Researcher: The target is the secretion system C-terminal sorting domain-containing protein from Cesiribacter andamanensis: MSVFPNPADGELNIEIDETTLKVKDGLLAGFEIHLYNNSNELVYSKKEVRNKLTIPVKQLPNGIYHLHFLHPTGSQVRHVIIQH

The starting antibody Fv, numbered sequentially along each chain, is: VH: QVQLVQSGAEVKKPGASVKVSCKASGYTFDDYIISWVRQAPGQGIEWMGWIDPEDGFRNYAQKVQGRVTMTTDRSTSTAYMDLRSLRSDDTAVYYCARQIRYSFSSYYYDGFFDVWGQGTTVTVSS VL: DVVMTQSPLSLPVTLGQPASISCRSSQSLLDVDGDNELNWFQQRPGQSPRRLIYKASNRASGVPDRFSGSGSGTDFTLKISRVEAEDVGFYYCMQNFDPNYTFGGGTKVEIK

This is the structural model for those sequences.
Amino acid sequence: MSVFPNPADGELNIEIDETTLKVKDGLLAGFEIHLYNNSNELVYSKKEVRNKLTIPVKQLPNGIYHLHFLHPTGSQVRHVIIQH
Amino acid sequence: QVQLVQSGAEVKKPGASVKVSCKASGYTFDDYIISWVRQAPGQGIEWMGWIDPEDGFRNYAQKVQGRVTMTTDRSTSTAYMDLRSLRSDDTAVYYCARQIRYSFSSYYYDGFFDVWGQGTTVTVSS
Amino acid sequence: DVVMTQSPLSLPVTLGQPASISCRSSQSLLDVDGDNELNWFQQRPGQSPRRLIYKASNRASGVPDRFSGSGSGTDFTLKISRVEAEDVGFYYCMQNFDPNYTFGGGTKVEIK
């Protein structure tokens, strides 16, 4: 999973390797993105099926955030800096 | 048998705090999120937030943001809800409920609020 | 916040007759997987809530066949095909589409 720009100002872009999105028998499954603030509190959530997603972050305070990718085959975490 | 057992009833004064416990048994505690809801006397149900025992991440309802802290003790399979600066309108039965971590259904069975605790009555009066 | 509106607020029914409870959401609950993130709960007098229906139309384990859910998007219905004495209590819809979960105001089912 690629997350950019980092630091982010207006938007955060997420690109996921399409092979990561496949489940058994080559079927695609939906995934979920959670964005947590530095106090580990959820501030954004989105379900998606495509390998690219843009998150609007202009309204979020400056700081360090935890981006979680949730999928049946596993999860990934990235640290993201939001700076306006 | 999957079970959530909550701590006993509490009587508090305005401005105090209350900490309700929810002990899980019959499943792997780290595999499920614990949600907290409440129900004031003669009222509907209000969601307060959840905590993921795996990593301690939380999602709080905006109405209680800043007054609530949810924690877990993985060694005892117990979730806690701490509500501070109590007011008379915090008088309610507080429930814990188990939920799945993922919210899509085409791949997983749905375990969303599939098991509930017995409830804990919290009374806030002068 | 997603506002959940239930009707009726009170539903007196005759034993053995059908009952129908409506739930409307202020926005669509249809997710990217094509599922509606809508649940129905039953709360009998003096008891904890129990889940009846998940994803708008799927009966939870151990729920009798007389309970069914239907609807999509913003309009949902819980039906009891033949009301029994044990069905007395409150019924709540709940959405988990938005991260801030919200319940309907509840419908009281009682035997007349």
């Amino acid at each position: 999973m690629s997350v950019f720009p980092n630091p982010a100002d207006g938007e955060l872009n997420i690109e996921i390797d399409e092979t990561t999105l496949k489940v058994k028998d080559g079927l695609l499954a939906g995934f979920e993105i959670h964005l947590y603030n530095n106090s580990n509190e959820l501030v954004y959530s989105k379900k998606e099926v495509r390998n690219k997603l843009t998150i609007p972050v202009k309204q979020l305070p400056n700081g360090i955030y935890h981006l979680h990718f949730l999928h049946p085959t596993g999860s990934q975490v990235r640290h993201v800096i939001i700076q306006h | 048998q999957v079970q959530l057992v909550q701590s006993g009833a509490e009587v508090k004064k305005p401005g105090a705090s209350v900490k309700v416990s929810c002990k899980a048994s019959g499943y792997t505690f780290d595999d499920y999120i614990i949600s907290w809801v409440r129900q004031a006397p003669g009222q509907g149900i209000e969601w307060m937030g959840w905590i993921d025992p795996e990593d301690g991440f939380r999602n709080y309802a905006q109405k209680v943001q800043g007054r609530v802290t949810m924690t877990t003790d993985r060694s005892t399979s117990t979730a806690y809800m701490d509500l501070r600066s109590l007011r008379s309108d915090d008088t309610a039965v507080y429930y814990c409920a188990r939920q799945i971590r993922y919210s899509f259904s085409s791949y997983y069975y749905d375990g969303f609020f599939d098991v509930w605790g017995q409830g804990t009555t919290v009374t806030v009066s002068s | 916040d997603v506002v959940m509106t239930q009707s009726p607020l009170s539903l007196p029914v005759t034993l053995g007759q059908p009952a129908s409870i409506s739930c409307r959401s202020s926005q669509s609950l249809l997710d990217v997987d094509g599922d509606n993130e809508l649940n129905w709960f039953q709360q009998r007098p003096g008891q904890s809530p129990r889940r009846l229906i998940y994803k708008a139309s799927n009966r939870a384990s151990g729920v009798p066949d007389r309970f069914s859910g239907s609807g999509s998007g913003t309009d949902f219905t819980l039906k009891i095909s033949r009301v029994e004495a044990e069905d007395v209590g409150f019924y709540y819809c709940m959405q988990n589409f938005d991260p801030n979960y919200t319940f309907g105001g509840g419908t009281k089912v009682e035997i007349k």

Modeller: All structures and binding changes here are computed predictions, not measurements.

Researcher: The first variant has heavy-chain R101Y, Y102E and Y107G. In the target, R101 grazes L70, Y102 rests on L70 and H71, and Y107 on P72. What happens?

Modeller: The modelled interaction gets weaker, with no reliable placement of the antibody. Losing both aromatic rings may strip away useful packing. The starting sequence remains the working design.

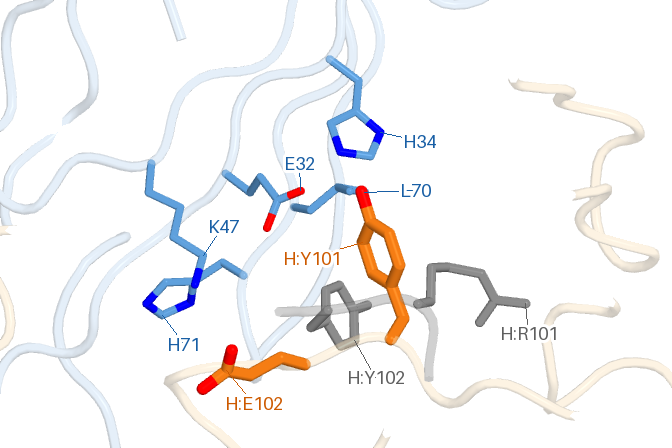
Heavy-chain Y102E and R101Y are overlaid on the earlier pose near target L70 and H71, with old side chains gray, new ones orange and target residues blue. These views use one predicted model apiece and draw its polar contacts as dashes; the text counts only contacts that most of the models share.

Researcher: What about heavy-chain F57N and F104Y with light-chain P99L? F57 lies against target Y36, N40, H66 and H68, F104 against G30 and F31, and P99 against S45.

Modeller: The modelled interface deteriorates sharply, and the binding position is uncertain. Small, polar asparagine probably cannot replace F57's broad contact, though any of the edits could be responsible.

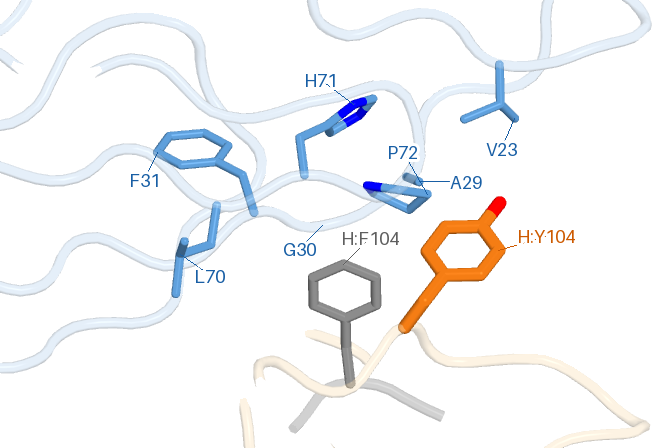
Heavy-chain F104Y is overlaid on the earlier pose near target G30 and F31.

Researcher: Next come heavy-chain W50V and F104M with light-chain D31E. W50 touches target Y36, F104 meets G30 and F31, and D31 forms a salt bridge with K47.

Modeller: The modelled interaction gets much weaker, leaving no trustworthy contacts to inspect. Valine may be too short to reach Y36, and glutamate keeps the charge but could misplace it.

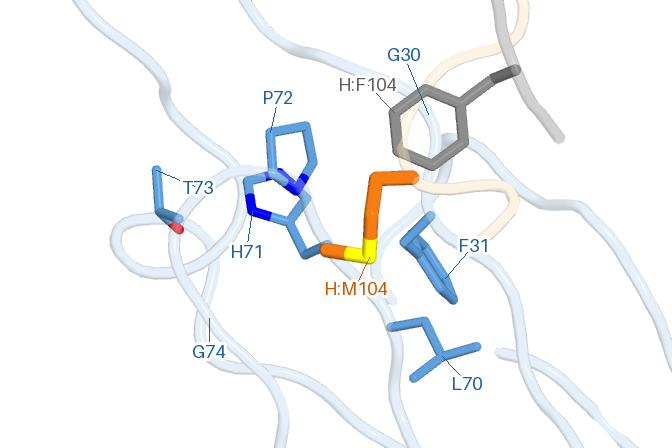
Heavy-chain F104M is overlaid on the earlier pose near target G30 and F31.

Researcher: And heavy-chain F57V and Y107L with light-chain P99Y? The old residues touch the target's Y36 patch, P72 and S45, respectively.

Modeller: The modelled interface deteriorates badly and has no dependable arrangement. Valine and leucine are hydrophobic, but may be poor substitutes for flat rings here.

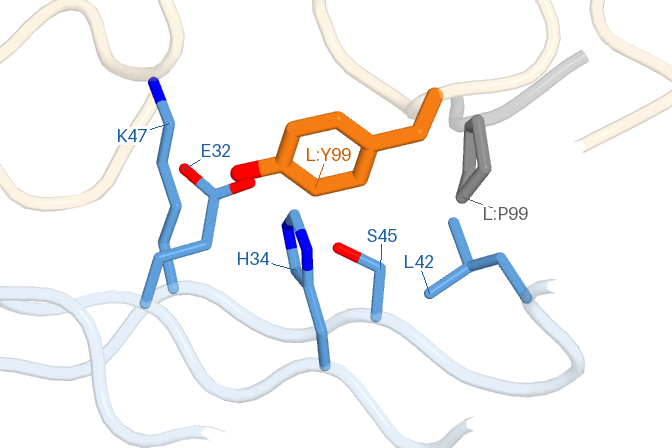
Light-chain P99Y is overlaid on the earlier pose near target L42 and S45.

Researcher: Take heavy-chain Y108F and light-chain D33N. Y108 leans on target P72 and hydrogen-bonds to its backbone, while D33 only brushes G30 and V49.

Modeller: Conservative as these look, the modelled interaction becomes far weaker and the docking is unresolved. Phenylalanine lacks tyrosine's hydroxyl, which may cost that hydrogen bond.

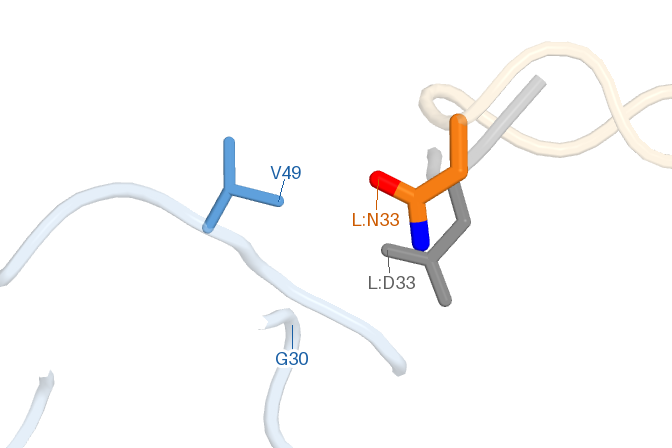
Light-chain D33N is overlaid on the earlier pose near target G30 and V49.

Researcher: How about heavy-chain R58K with light-chain V32I and E37K? R58 hydrogen-bonds to the backbone of target S39, N40 and L42. V32 touches K47, E48 and V49, and E37 pairs with K47.

Modeller: There is a large deterioration in the modelled interface, with no credible placement. E37K is the likeliest culprit, replacing attraction to K47 with repulsion.

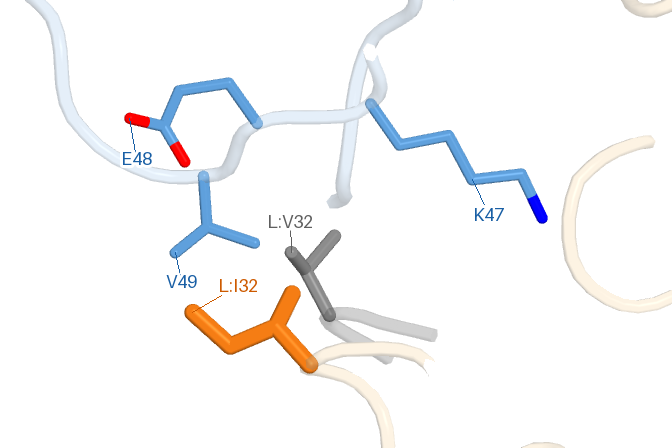
Light-chain V32I is overlaid on the earlier pose near target K47, E48 and V49.

Researcher: Now heavy-chain N59L, Y107L and Y108F. N59 sits against target L42, and both tyrosines against P72.

Modeller: The modelled interaction is much weaker, and the geometry is again uncertain. Y107L and Y108F each appeared in an earlier setback, so this loop may need its tyrosines, but neither edit is isolated.

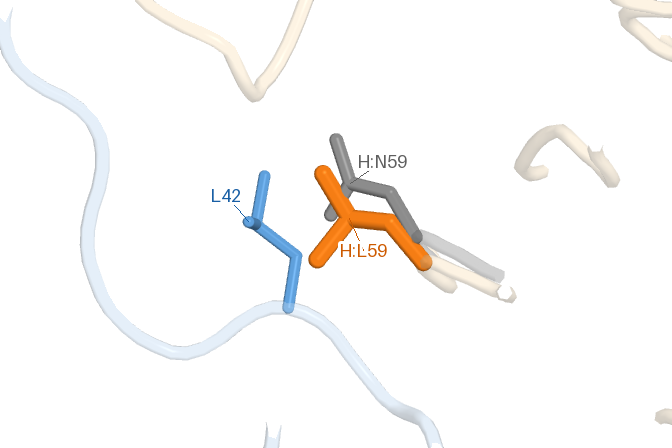
Heavy-chain N59L is overlaid on the earlier pose near target L42.

Researcher: What of heavy-chain Y102F with light-chain D33F and P99R? Y102 contacts target L70 and H71, D33 skims G30 and V49, and P99 meets S45.

Modeller: The modelled interface improves, and this becomes the working design. The antibody shifts, bringing F102 onto target H34. F33 covers G30, F31, K47 and V49, while R99 touches L42 and forms a salt bridge with E32, despite sitting near positive K47. The added packing and charge pairing plausibly both help.

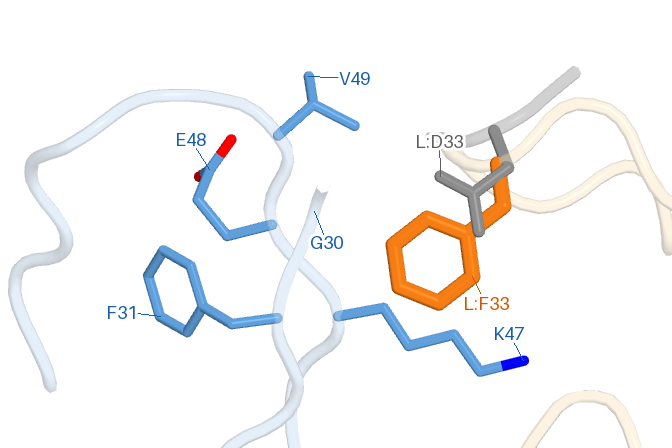
Light-chain D33F is shown with target G30, F31, K47 and V49.

Researcher: Then come heavy-chain Y107I and Y108Q with light-chain D31Q. Y107 now hydrogen-bonds to target G30's backbone and touches P72, Y108 grazes V23, and D31 pairs with K47.

Modeller: The modelled interaction gets far weaker, so the working design stays. I107 still touches P72 and Q31 touches K47, but the hydrogen bond and salt bridge vanish, and Q108 has no lasting contact. Those polar links may steady the antibody, which shifts and loses packing elsewhere.

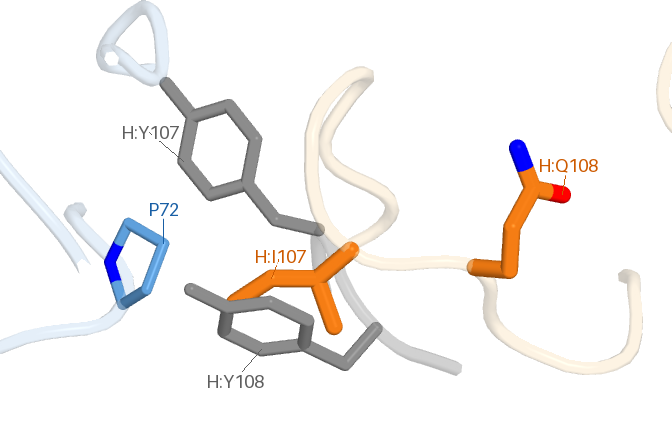
Heavy-chain Y107I and Y108Q appear near target P72, with the old binder overlaid on the new pose.

Researcher: What follows from heavy-chain R58K and Y107F with light-chain F33D? R58 pairs backbones with target N40 and L42 and touches N40 and E41. Y107 holds G30 and P72, and F33 covers the patch around F31.

Modeller: The modelled interface deteriorates, and the edits are dropped. K58 keeps the backbone bonds, but F107 and D33 both lose steady contact, which probably explains the decline.

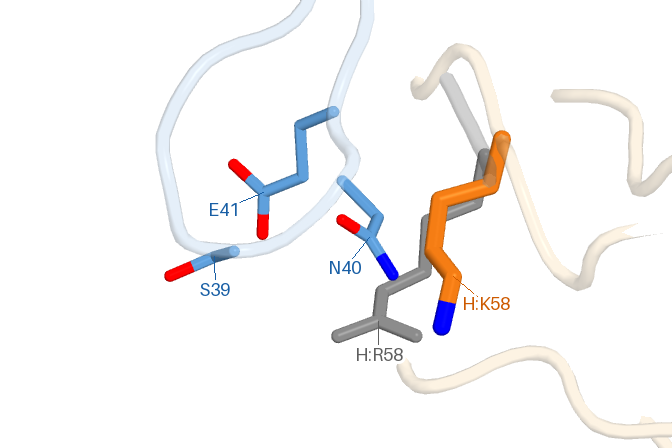
Heavy-chain R58K is shown with target S39, N40 and E41.

Researcher: Consider heavy-chain F102Q and light-chain R99H. F102 rests on target H34, while R99 pairs with E32 and touches L42, close to K47.

Modeller: This gives a weaker modelled interaction and is not kept. Q102 touches L70 instead, and H99 retains L42 but loses the salt bridge. Heavy-chain Y107 also leaves P72. A new hydrogen bond from heavy-chain S103 to K47 apparently cannot compensate.

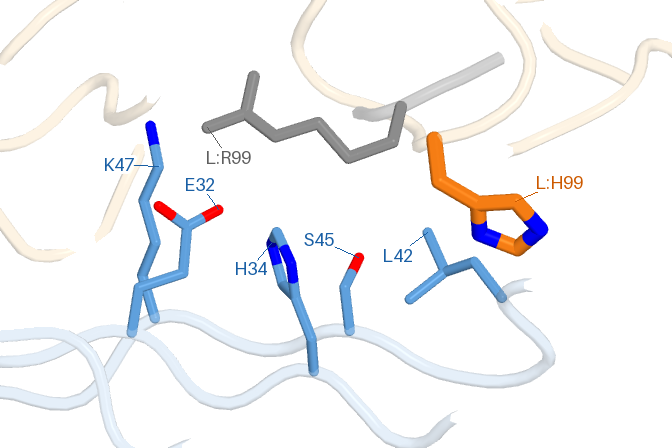
Light-chain R99H is shown with target E32, L42 and K47.

Researcher: And heavy-chain Y107F with light-chain R99P? Y107 engages target G30 and P72, and R99 engages E32 and L42.

Modeller: The modelled interface deteriorates severely, with no convincing docking, so nothing carries forward. Losing both a hydroxyl and a positive charge may remove polar links that orient the antibody.

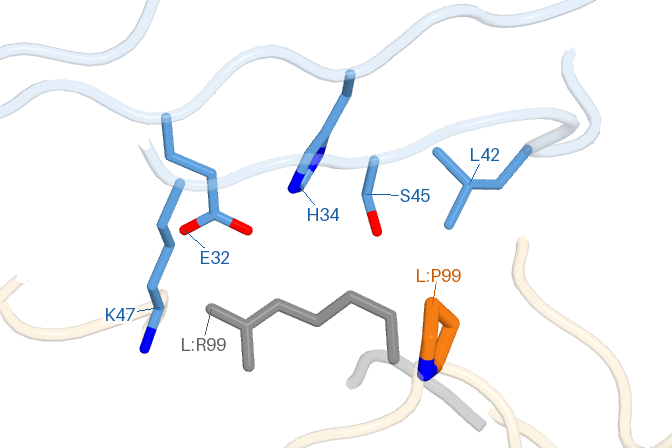
Light-chain R99P is overlaid on the earlier pose near target E32 and L42.

Researcher: Next are heavy-chain D55F and S106E. D55 just reaches target N40 and H68, and S106 has no consistent contact.

Modeller: The modelled interaction gets much stronger, making this the working design. F55 lies against target H68 and V77, heavy-chain F57 also reaches V77, and heavy-chain F102 gains L70. A larger nonpolar contact is a plausible cause, although E106, still without steady contact, could contribute indirectly.

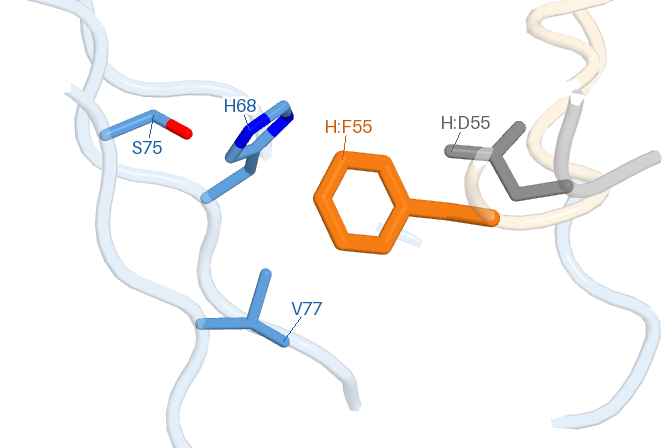
Heavy-chain D55F is shown with target H68, S75 and V77.

Researcher: What about heavy-chain W50Y and F104V with light-chain F33N? W50 touches target H34 and Y36, F104 touches A29 and G30, and F33 spans G30, F31, K47 and V49.

Modeller: The modelled interface is essentially unchanged, and the working design stands. Y50 hydrogen-bonds to Y36, V104 meets P72, N33 bonds to G30's backbone, and light-chain R99 gains a bond to H34. New hydrogen bonds may offset the lost packing.

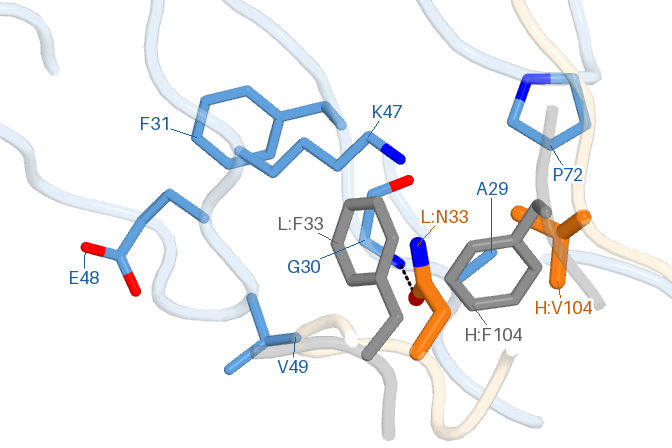
Light-chain F33N and heavy-chain F104V are shown with target G30, F31 and P72.

Researcher: Take heavy-chain F57Q and R58Q with light-chain R99V. F57 contacts target Y36, N40, H66, H68 and V77. R58 pairs backbones with N40 and L42, and R99 now touches L42 and V43, hydrogen-bonding to their backbone.

Modeller: The modelled interaction becomes far weaker, and these edits are discarded. Q58 preserves the backbone pairing, but Q57 loses H66 and V77, and V99 merely touches L42. The missing ring and arginine bonds probably matter most.

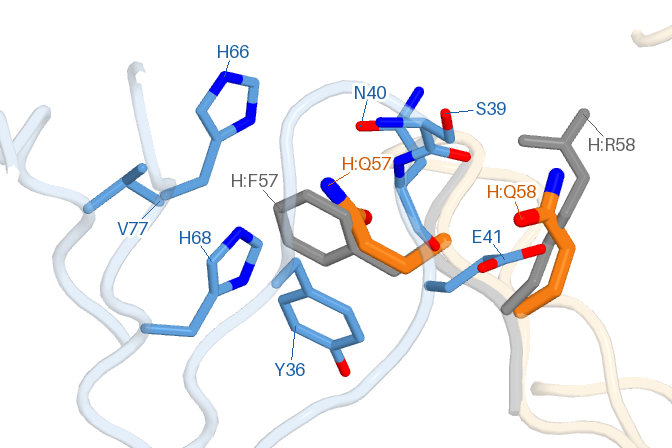
Heavy-chain F57Q and R58Q are shown with target Y36, N40, H66, H68 and V77.

Researcher: How do heavy-chain Y32F, I33Y and F104S fare? Neither Y32 nor I33 consistently touches the target, while F104 rests on A29 and G30.

Modeller: The modelled interface improves, and the edits are kept. Y33 lightly brushes target H34, Y36 and L70, while F32 and S104 make no steady contact. These contacts do not readily explain the gain.

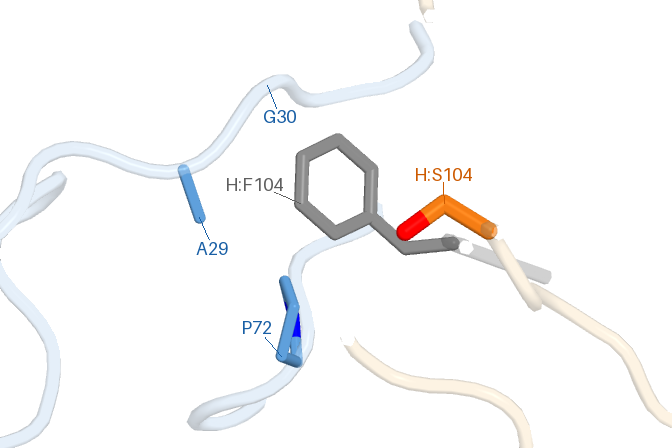
Heavy-chain F104S is shown with target A29, G30 and P72.

Researcher: Which design is best overall?

Modeller: This last one, whose confidently modelled interface is far better than the start's. It carries heavy-chain Y32F, I33Y, D55F, Y102F, F104S and S106E, plus light-chain D33F and P99R: VH: QVQLVQSGAEVKKPGASVKVSCKASGYTFDDFYISWVRQAPGQGIEWMGWIDPEFGFRNYAQKVQGRVTMTTDRSTSTAYMDLRSLRSDDTAVYYCARQIRFSSSEYYYDGFFDVWGQGTTVTVSS VL: DVVMTQSPLSLPVTLGQPASISCRSSQSLLDVFGDNELNWFQQRPGQSPRRLIYKASNRASGVPDRFSGSGSGTDFTLKISRVEAEDVGFYYCMQNFDRNYTFGGGTKVEIK

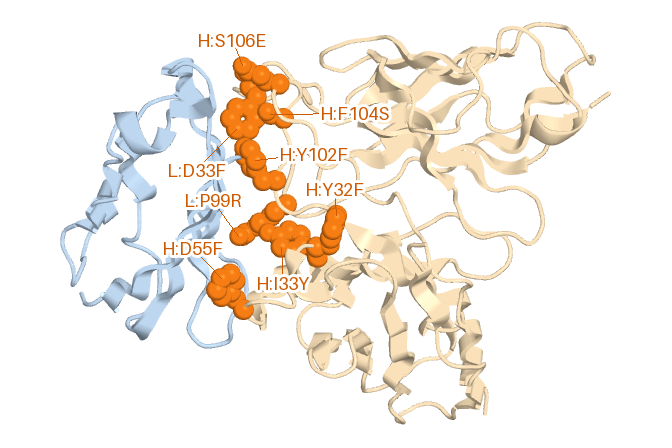
The final complex shows the target in pale blue, the binder in pale orange and changed side chains as orange spheres.

Researcher: What does this target want from a binder?

Modeller: Edits always came in groups, so individual preferences are inferences. The predictions favor aromatic rings at heavy-chain 50, 55 and 57 over target H34, Y36, H66, H68 and V77, phenylalanine at heavy-chain 102 near L70, and tyrosine at heavy-chain 107 beside P72. Heavy-chain 58 pairs with target N40 and L42 through its backbone, whereas 104 can do without a ring.

On the light chain, they favor acidic residues at 31 and 37 facing target K47, and arginine at 99 reaching the backbone of L42 and V43. Phenylalanine suits 33, though asparagine is tolerated in one combination. They disfavor removing the ring at heavy-chain 57, replacing heavy-chain Y107 or light-chain R99, and neutralizing or reversing the charges facing K47.